The target was an HXXEE domain-containing protein from Actinomycetes, possibly a single domain of the full protein. Its site was a largely helical surface, with a few loop residues, that mixed nonpolar, polar and charged side chains.

Target sequence: MNNRDKAWAWTAGLIAIHQAEEVLVSVDDWFRRVGTTGSPWLDRHIDGNWMADHKASKRLAAQAAQTTALMMAWRLSRDSDLATRTLTSILVAGWSAAFGMHIAASIHTRTVMPGTSTSVIPGWLGSAIVMRQVRTLTNSADRPAPPPD

The starting design was a 75-residue minibinder: DEELEEDKKALKKYHAYDVSQAAKLITGILIGINFPEFVGDNTDEENYATVASLVAEAVKLVFDSEKAAAAVAAK

The predicted pose of the binder on its target:
Amino acid sequence: MNNRDKAWAWTAGLIAIHQAEEVLVSVDDWFRRVGTTGSPWLDRHIDGNWMADHKASKRLAAQAAQTTALMMAWRLSRDSDLATRTLTSILVAGWSAAFGMHIAASIHTRTVMPGTSTSVIPGWLGSAIVMRQVRTLTNSADRPAPPPD
Amino acid sequence: DEELEEDKKALKKYHAYDVSQAAKLITGILIGINFPEFVGDNTDEENYATVASLVAEAVKLVFDSEKAAAAVAAK
């Protein structure tokens, strides 16, 4: 498996595992129990978010749409080091922010927000792996010259 | 051959739909799902319809790109 597909496999995998936890356990049901995350912005964000919804069918539909977006991103970028590192870096950065919000909300409420466990592993651990792989793509963007005689 | 030339033109069109075009569709899908508050005063049903339309467009773009690539490779 080439380095571009490795970066995508880790990126898609960490997102998929985290989102699968949110399909199995409703963030909206958790939110009704705690009342607030401590952040008015995050409270509004949870209230409207499809992946937080009480109905598992809505969470699953959201997961299917996101999976389609990720597959399209991979399919259209897999032949380019620049496109791959750009897209996987953006996705990892965005989901790492979401991972941090899960952890912060869990700490503030003194509960475990659904998605917190997978925010650490494979979330942040996988994100570190992707960033290492992005560096590999950057460092080898100019094919190494043949060794000198 | 007119068929091969048309297939190459289609493939160039989908290569011209570069990372930027795909990123716009991907971003629209992801924001629509994760940040529906950014897409205005729409009802949940309107937001679902918008995301579904973006998904359909993205699937069609990828499928047409793959079909064009396969047609060129077959010649």

Every structure and binding outcome described here was computed, and none was measured. Each step edited the current lead, the best design so far, and was compared with it. The starting design could not be placed reliably on the target, so what its residues touched was unknown.

Step 1 made V19M in the binder's first helix. For this variant, predicted binding was about the same. The longer, more flexible side chain brought no dependable pose and was not kept.

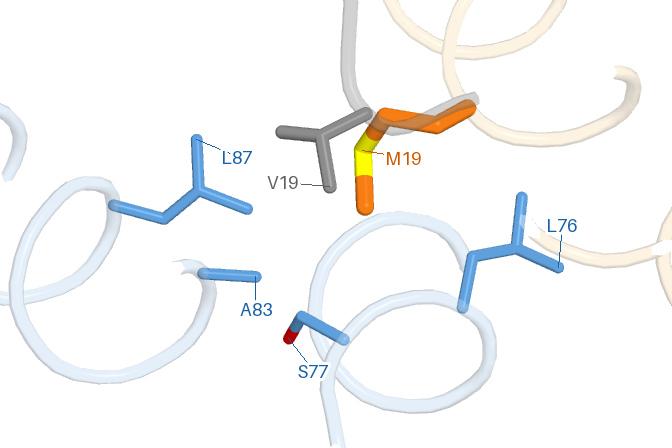
V19M is shown with the old side chain in gray, the new one in orange, and target Leu76, Ser77, Ala83 and Leu87 in blue. Each close-up shows one of several predicted models, with close polar atoms joined by dashes; a bond that most other predictions lack is treated as absent in the text.

Step 2 paired I33T in the first helix with E66T in the second. With these edits, the modelled association seemed to hold. The placement remained uncertain, and neither threonine was carried forward.

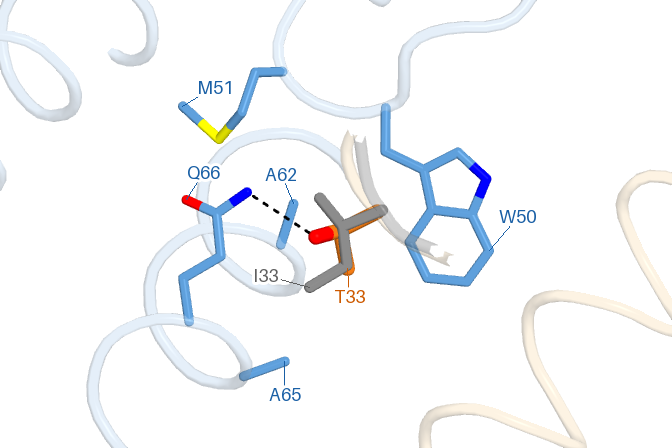
I33T is shown with target Trp50, Met51, Ala62, Ala65 and Gln66.

Step 3, N34I, exchanged an amide for a branched hydrocarbon at the end of the first helix. Predicted binding went down. Isoleucine's side chain cannot hydrogen-bond, which may have mattered, though no reliable pose supported that inference.

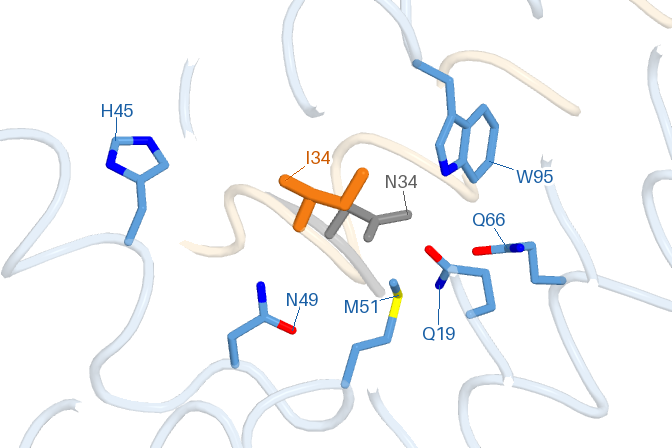
N34I is shown with target residues including His45, Asn49 and Gln66.

Step 4, E66D, shortened an acidic side chain while preserving its charge. The variant was computed to be comparable to the current lead. It offered no trustworthy contacts and was set aside.

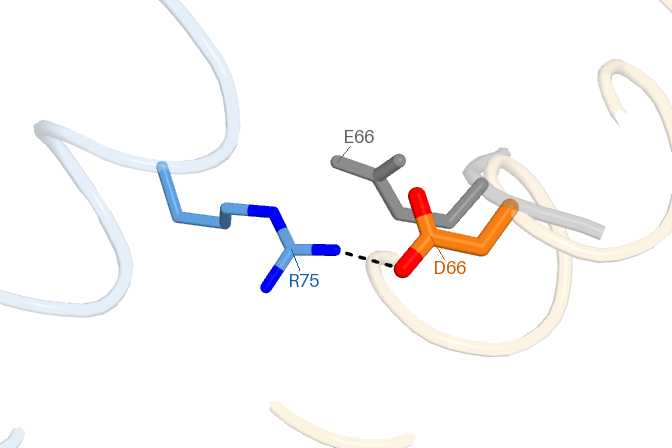
E66D is shown with target Arg75, the old binder overlaid on the new pose.

Step 5, I26R, put a long, positively charged side chain into the first helix. This variant was predicted to bind worse. Its position was unresolved, but the result suggested a preference for nonpolar chemistry here.

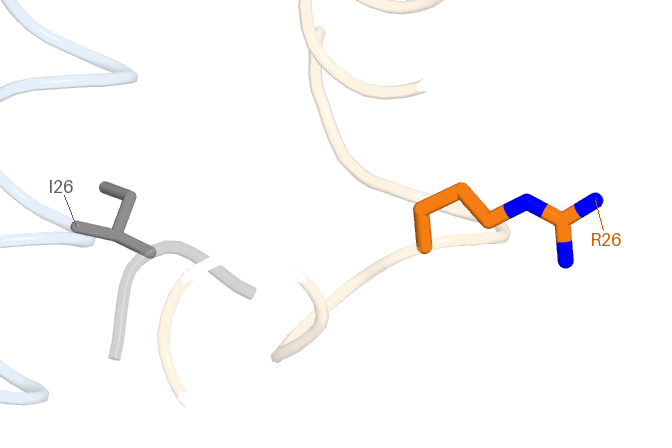
I26R is shown with the old binder overlaid on the new pose and no target residue near enough to draw.

Step 6 combined F35Q in the binder's loop with E66N. With the pair, the modelled association seemed to deteriorate. An aromatic ring and a charge were removed together, and no dependable structure indicated which mattered.

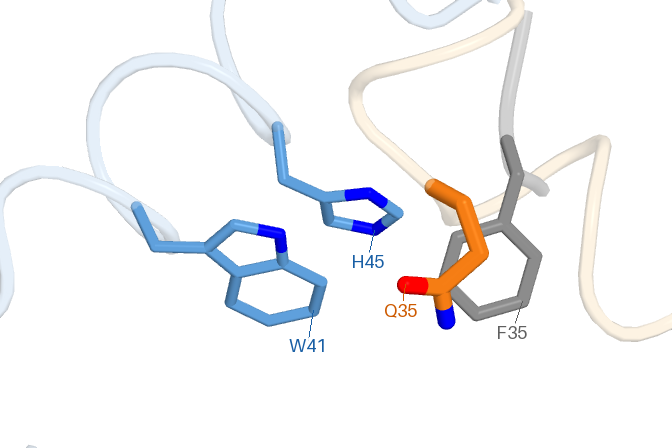
F35Q is shown with target Trp41 and His45.

Step 7, V59A, trimmed a nonpolar side chain in the second helix. Predicted binding stayed put. The binder again lacked a settled position, and valine was retained.

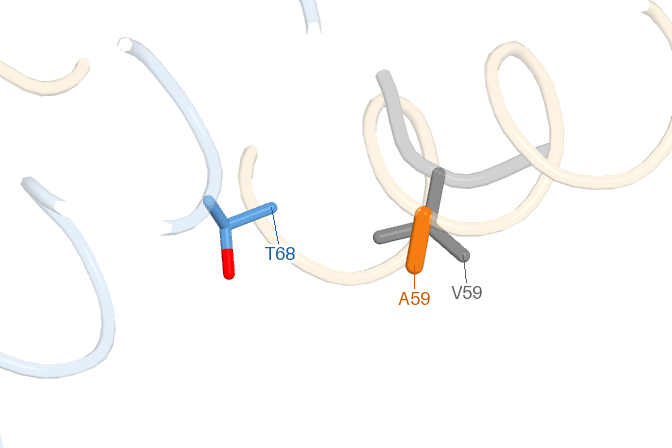
V59A is shown with target Thr68.

Step 8, F35D, replaced the loop's phenylalanine with a small acid. The result was a weaker predicted binder than the current lead. Its contacts were uncertain, but both variants with a polar residue here had lost ground, suggesting that the ring was useful.

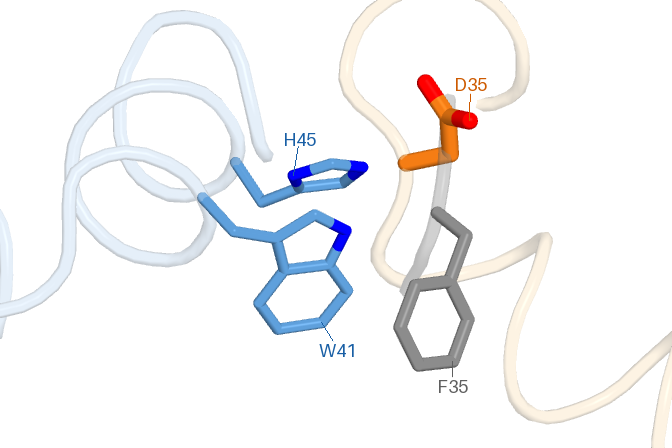
F35D is shown with target Trp41 and His45.

Step 9, A52K, added a positive charge to the second helix. The variant was expected to bind no differently. The lysine made no consistent contact with the target, which may explain the indifference, and it was not kept.

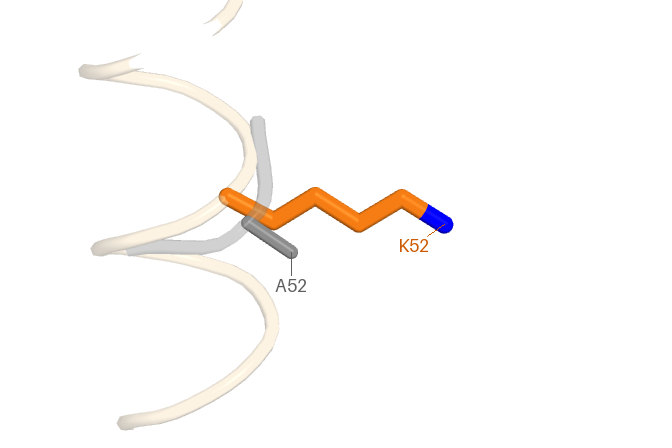
A52K is shown with no target residue close enough to draw.

Step 10, I33Q, swapped a branched hydrocarbon for a longer amide. The computed association seemed to weaken, with no reliable pose to explain it. Threonine had been tolerated here alongside E66T, so branching near the backbone may have mattered more than polarity alone.

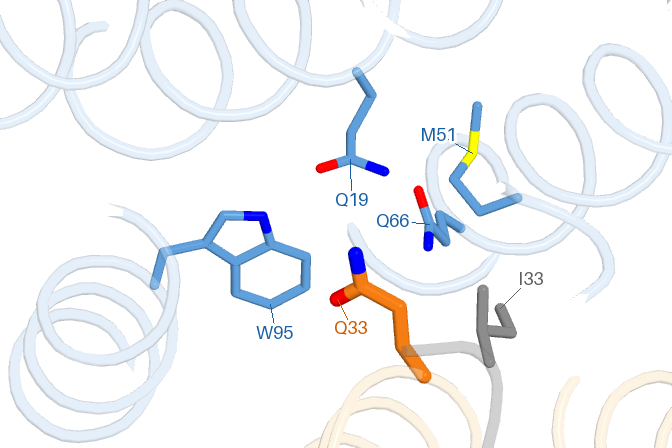
I33Q is shown with target Gln19, Met51, Gln66 and Trp95, the old binder overlaid on the new pose.

Step 11, D44E, lengthened an acid in the second helix. Predicted binding stayed level. The glutamate formed a salt bridge with target Lys58, something aspartate could plausibly do too. The starting design remained the current lead.

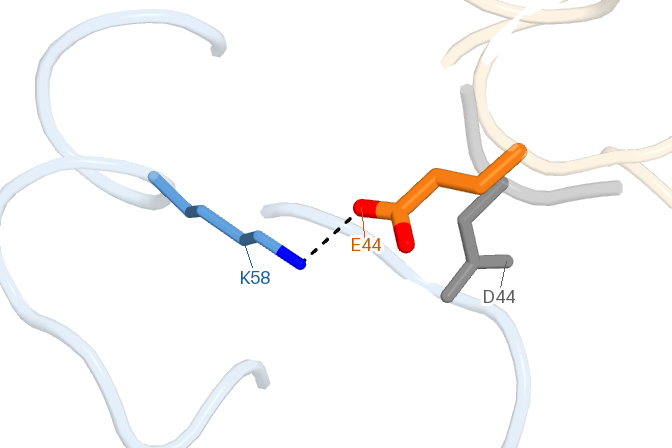
D44E is shown with target Lys58.

Step 12 combined G32V in the first helix with S65Y in the second, enlarging two small residues whose contacts were unknown. The variant was a far stronger predicted binder and became the current lead. In its well-defined pose, binder Val32 grazed target Trp50, and binder Tyr65 rested against target Leu76. Valine may have restrained a flexible backbone, and the tyrosine ring may have covered nonpolar surface, but neither edit was tested alone.

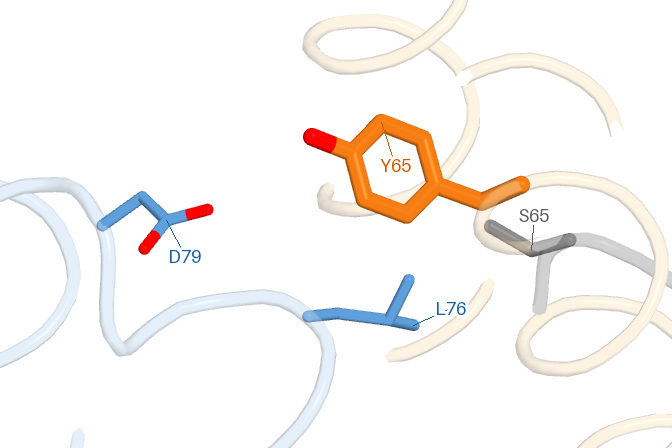
S65Y is shown with target Leu76 and Asp79.

Step 13 made F35M and E37A in the loop. Binder Phe35 had lain against target Trp41 and His45, while binder Glu37 had brushed target Arg44 and His45. This variant was predicted to bind far worse. Methionine kept the ring's partners, and alanine only skimmed Arg44.

Elsewhere, binder Asn34 lost a backbone hydrogen bond to target His45, and binder Val55 left target Ala65 and Thr68. New packing by binder Val19 and Phe38 evidently did not compensate. The pair may have shifted how the binder sat, although the blame could not be divided.

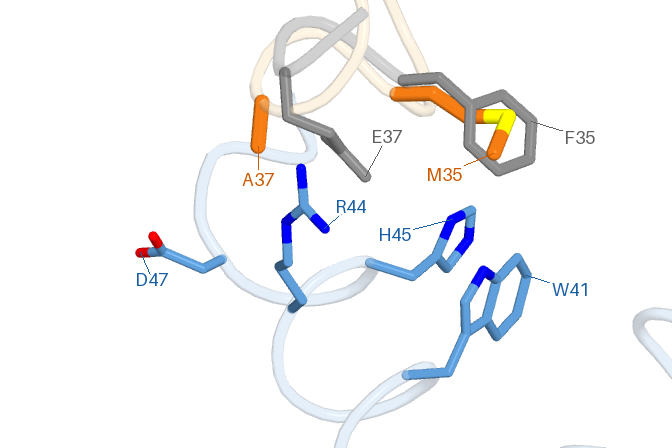
F35M and E37A are shown with target Trp41, Arg44, His45 and Asp47.

Step 14 joined F38L to Y48M. Binder Phe38, in the loop, had no lasting target contact, whereas binder Tyr48, in the second helix, leaned on target Trp50. With both edits, the modelled association seemed to hold. Leucine likewise found no steady partner and methionine still reached Trp50, so nonpolar bulk perhaps sufficed. Neither edit was kept.

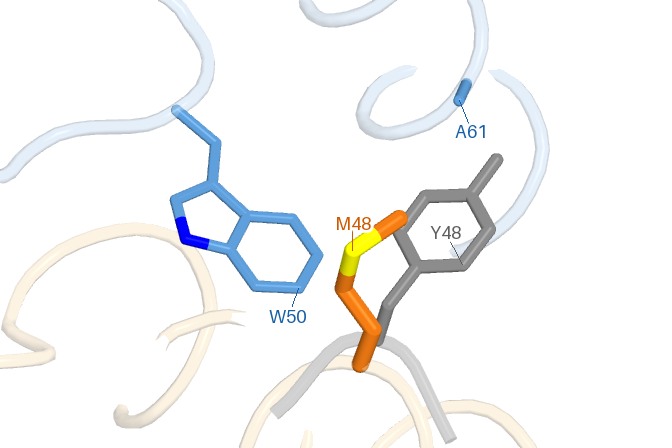
Y48M is shown with target Trp50 and Ala61.

Step 15, D18T, changed a first-helix aspartate that sat against target Leu76. Predicted binding went up, and the edit joined the current lead. Threonine touched the same leucine, while binder Ala58 and Val62 lost packing with target Met72 and Arg75, respectively. A neutral side chain bearing a methyl group probably suited this greasy neighbor better than a carboxylate, which is costly to shield from water.

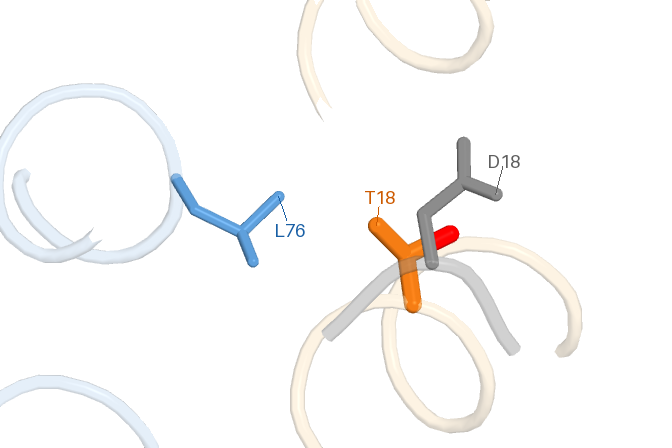
D18T is shown with target Leu76.

Step 16 combined E37Y and E66H. Binder Glu37 had packed against and hydrogen-bonded to target His45, and binder Glu66 had formed a salt bridge with target Arg75. The variant was a far weaker predicted binder than the current lead. Tyrosine lay against target Arg44 and His45 without the hydrogen bond, and the new histidine scarcely reached Arg75. Binder Pro36 and Val55 also lost packing. Giving up the polar interactions was a likely cause, though the effects of the two edits were not separated.

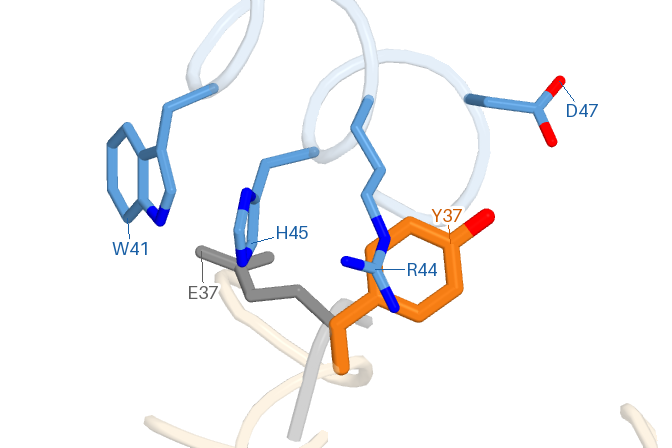
E37Y is shown with target Trp41, Arg44, His45 and Asp47.

Step 17, I26K, replaced an isoleucine nestled against target Ala69 and Ala73. For this variant, computed binding was far worse. Lysine contacted target Ala69 and Leu91, and contacts around the binder's loop rearranged, with its Pro36 leaving target His45 and Asn49. As with arginine earlier, a long, charged side chain probably fitted poorly in this nonpolar patch.

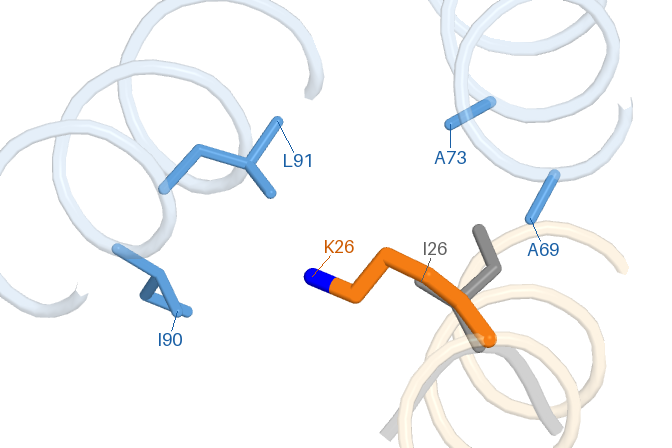
I26K is shown with target Ala69, Ala73, Ile90 and Leu91.

Step 18, A58L, enlarged a second-helix alanine that only just reached target Met72. The modelled association seemed to improve, and the edit was kept. Leucine packed against target Ala69 and Met72, plausibly filling space that alanine had left open. Binder Ile26 lost its contact with Ala69, but binder Val19 gained target Thr86 and Leu87, and binder Val32 gained a backbone hydrogen bond to target Trp50.

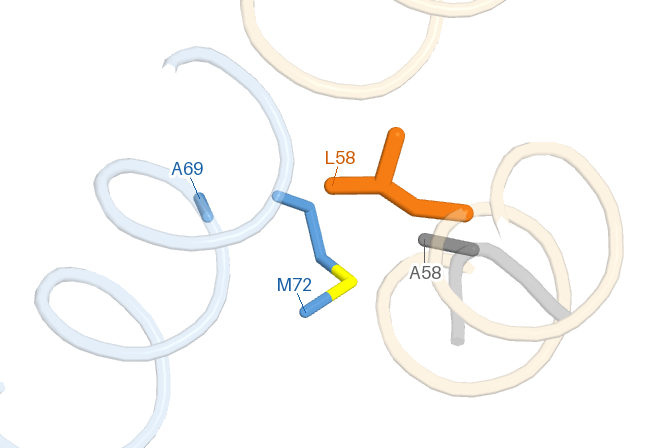
A58L is shown with target Ala69 and Met72.

The best design overall carried D18T, G32V, A58L and S65Y. It had a confidently modelled interface and was predicted to bind far better than the start.

Final sequence: DEELEEDKKALKKYHAYTVSQAAKLITGILIVINFPEFVGDNTDEENYATVASLVAELVKLVFDYEKAAAAVAAK

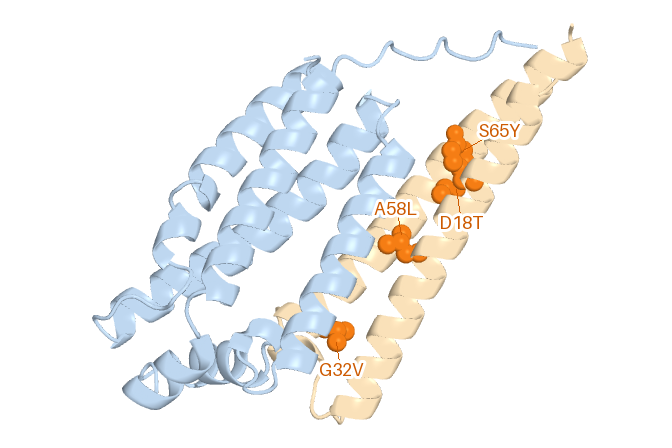
The whole final complex is shown with the target in pale blue, the binder in pale orange, and side chains that differ from the start as orange spheres.

Against this target, the predictions favored broad nonpolar coverage of the helix running through its Ala69, Met72, Ala73 and Leu76. On the binder, that meant isoleucine at 26, leucine rather than alanine at 58, and neutral threonine rather than aspartate at 18, with Val19, Val55, Val62 and Phe63 packing alongside. Valine at 32 and tyrosine at 65 were favored as a pair.

Around target His45 and Trp50, the models favored the binder's branched Ile33, hydrogen-bonding Asn34 and aromatic Phe35. Binder acids at 37, 44 and 66 met target His45, Lys58 and Arg75, respectively, although their individual worth was not established, and position 66 tolerated change in the starting design. The predictions argued against a positive charge at binder position 26, glutamine at 33, isoleucine at 34 and polar residues at 35, and against replacing Glu37 together with either Phe35 or Glu66.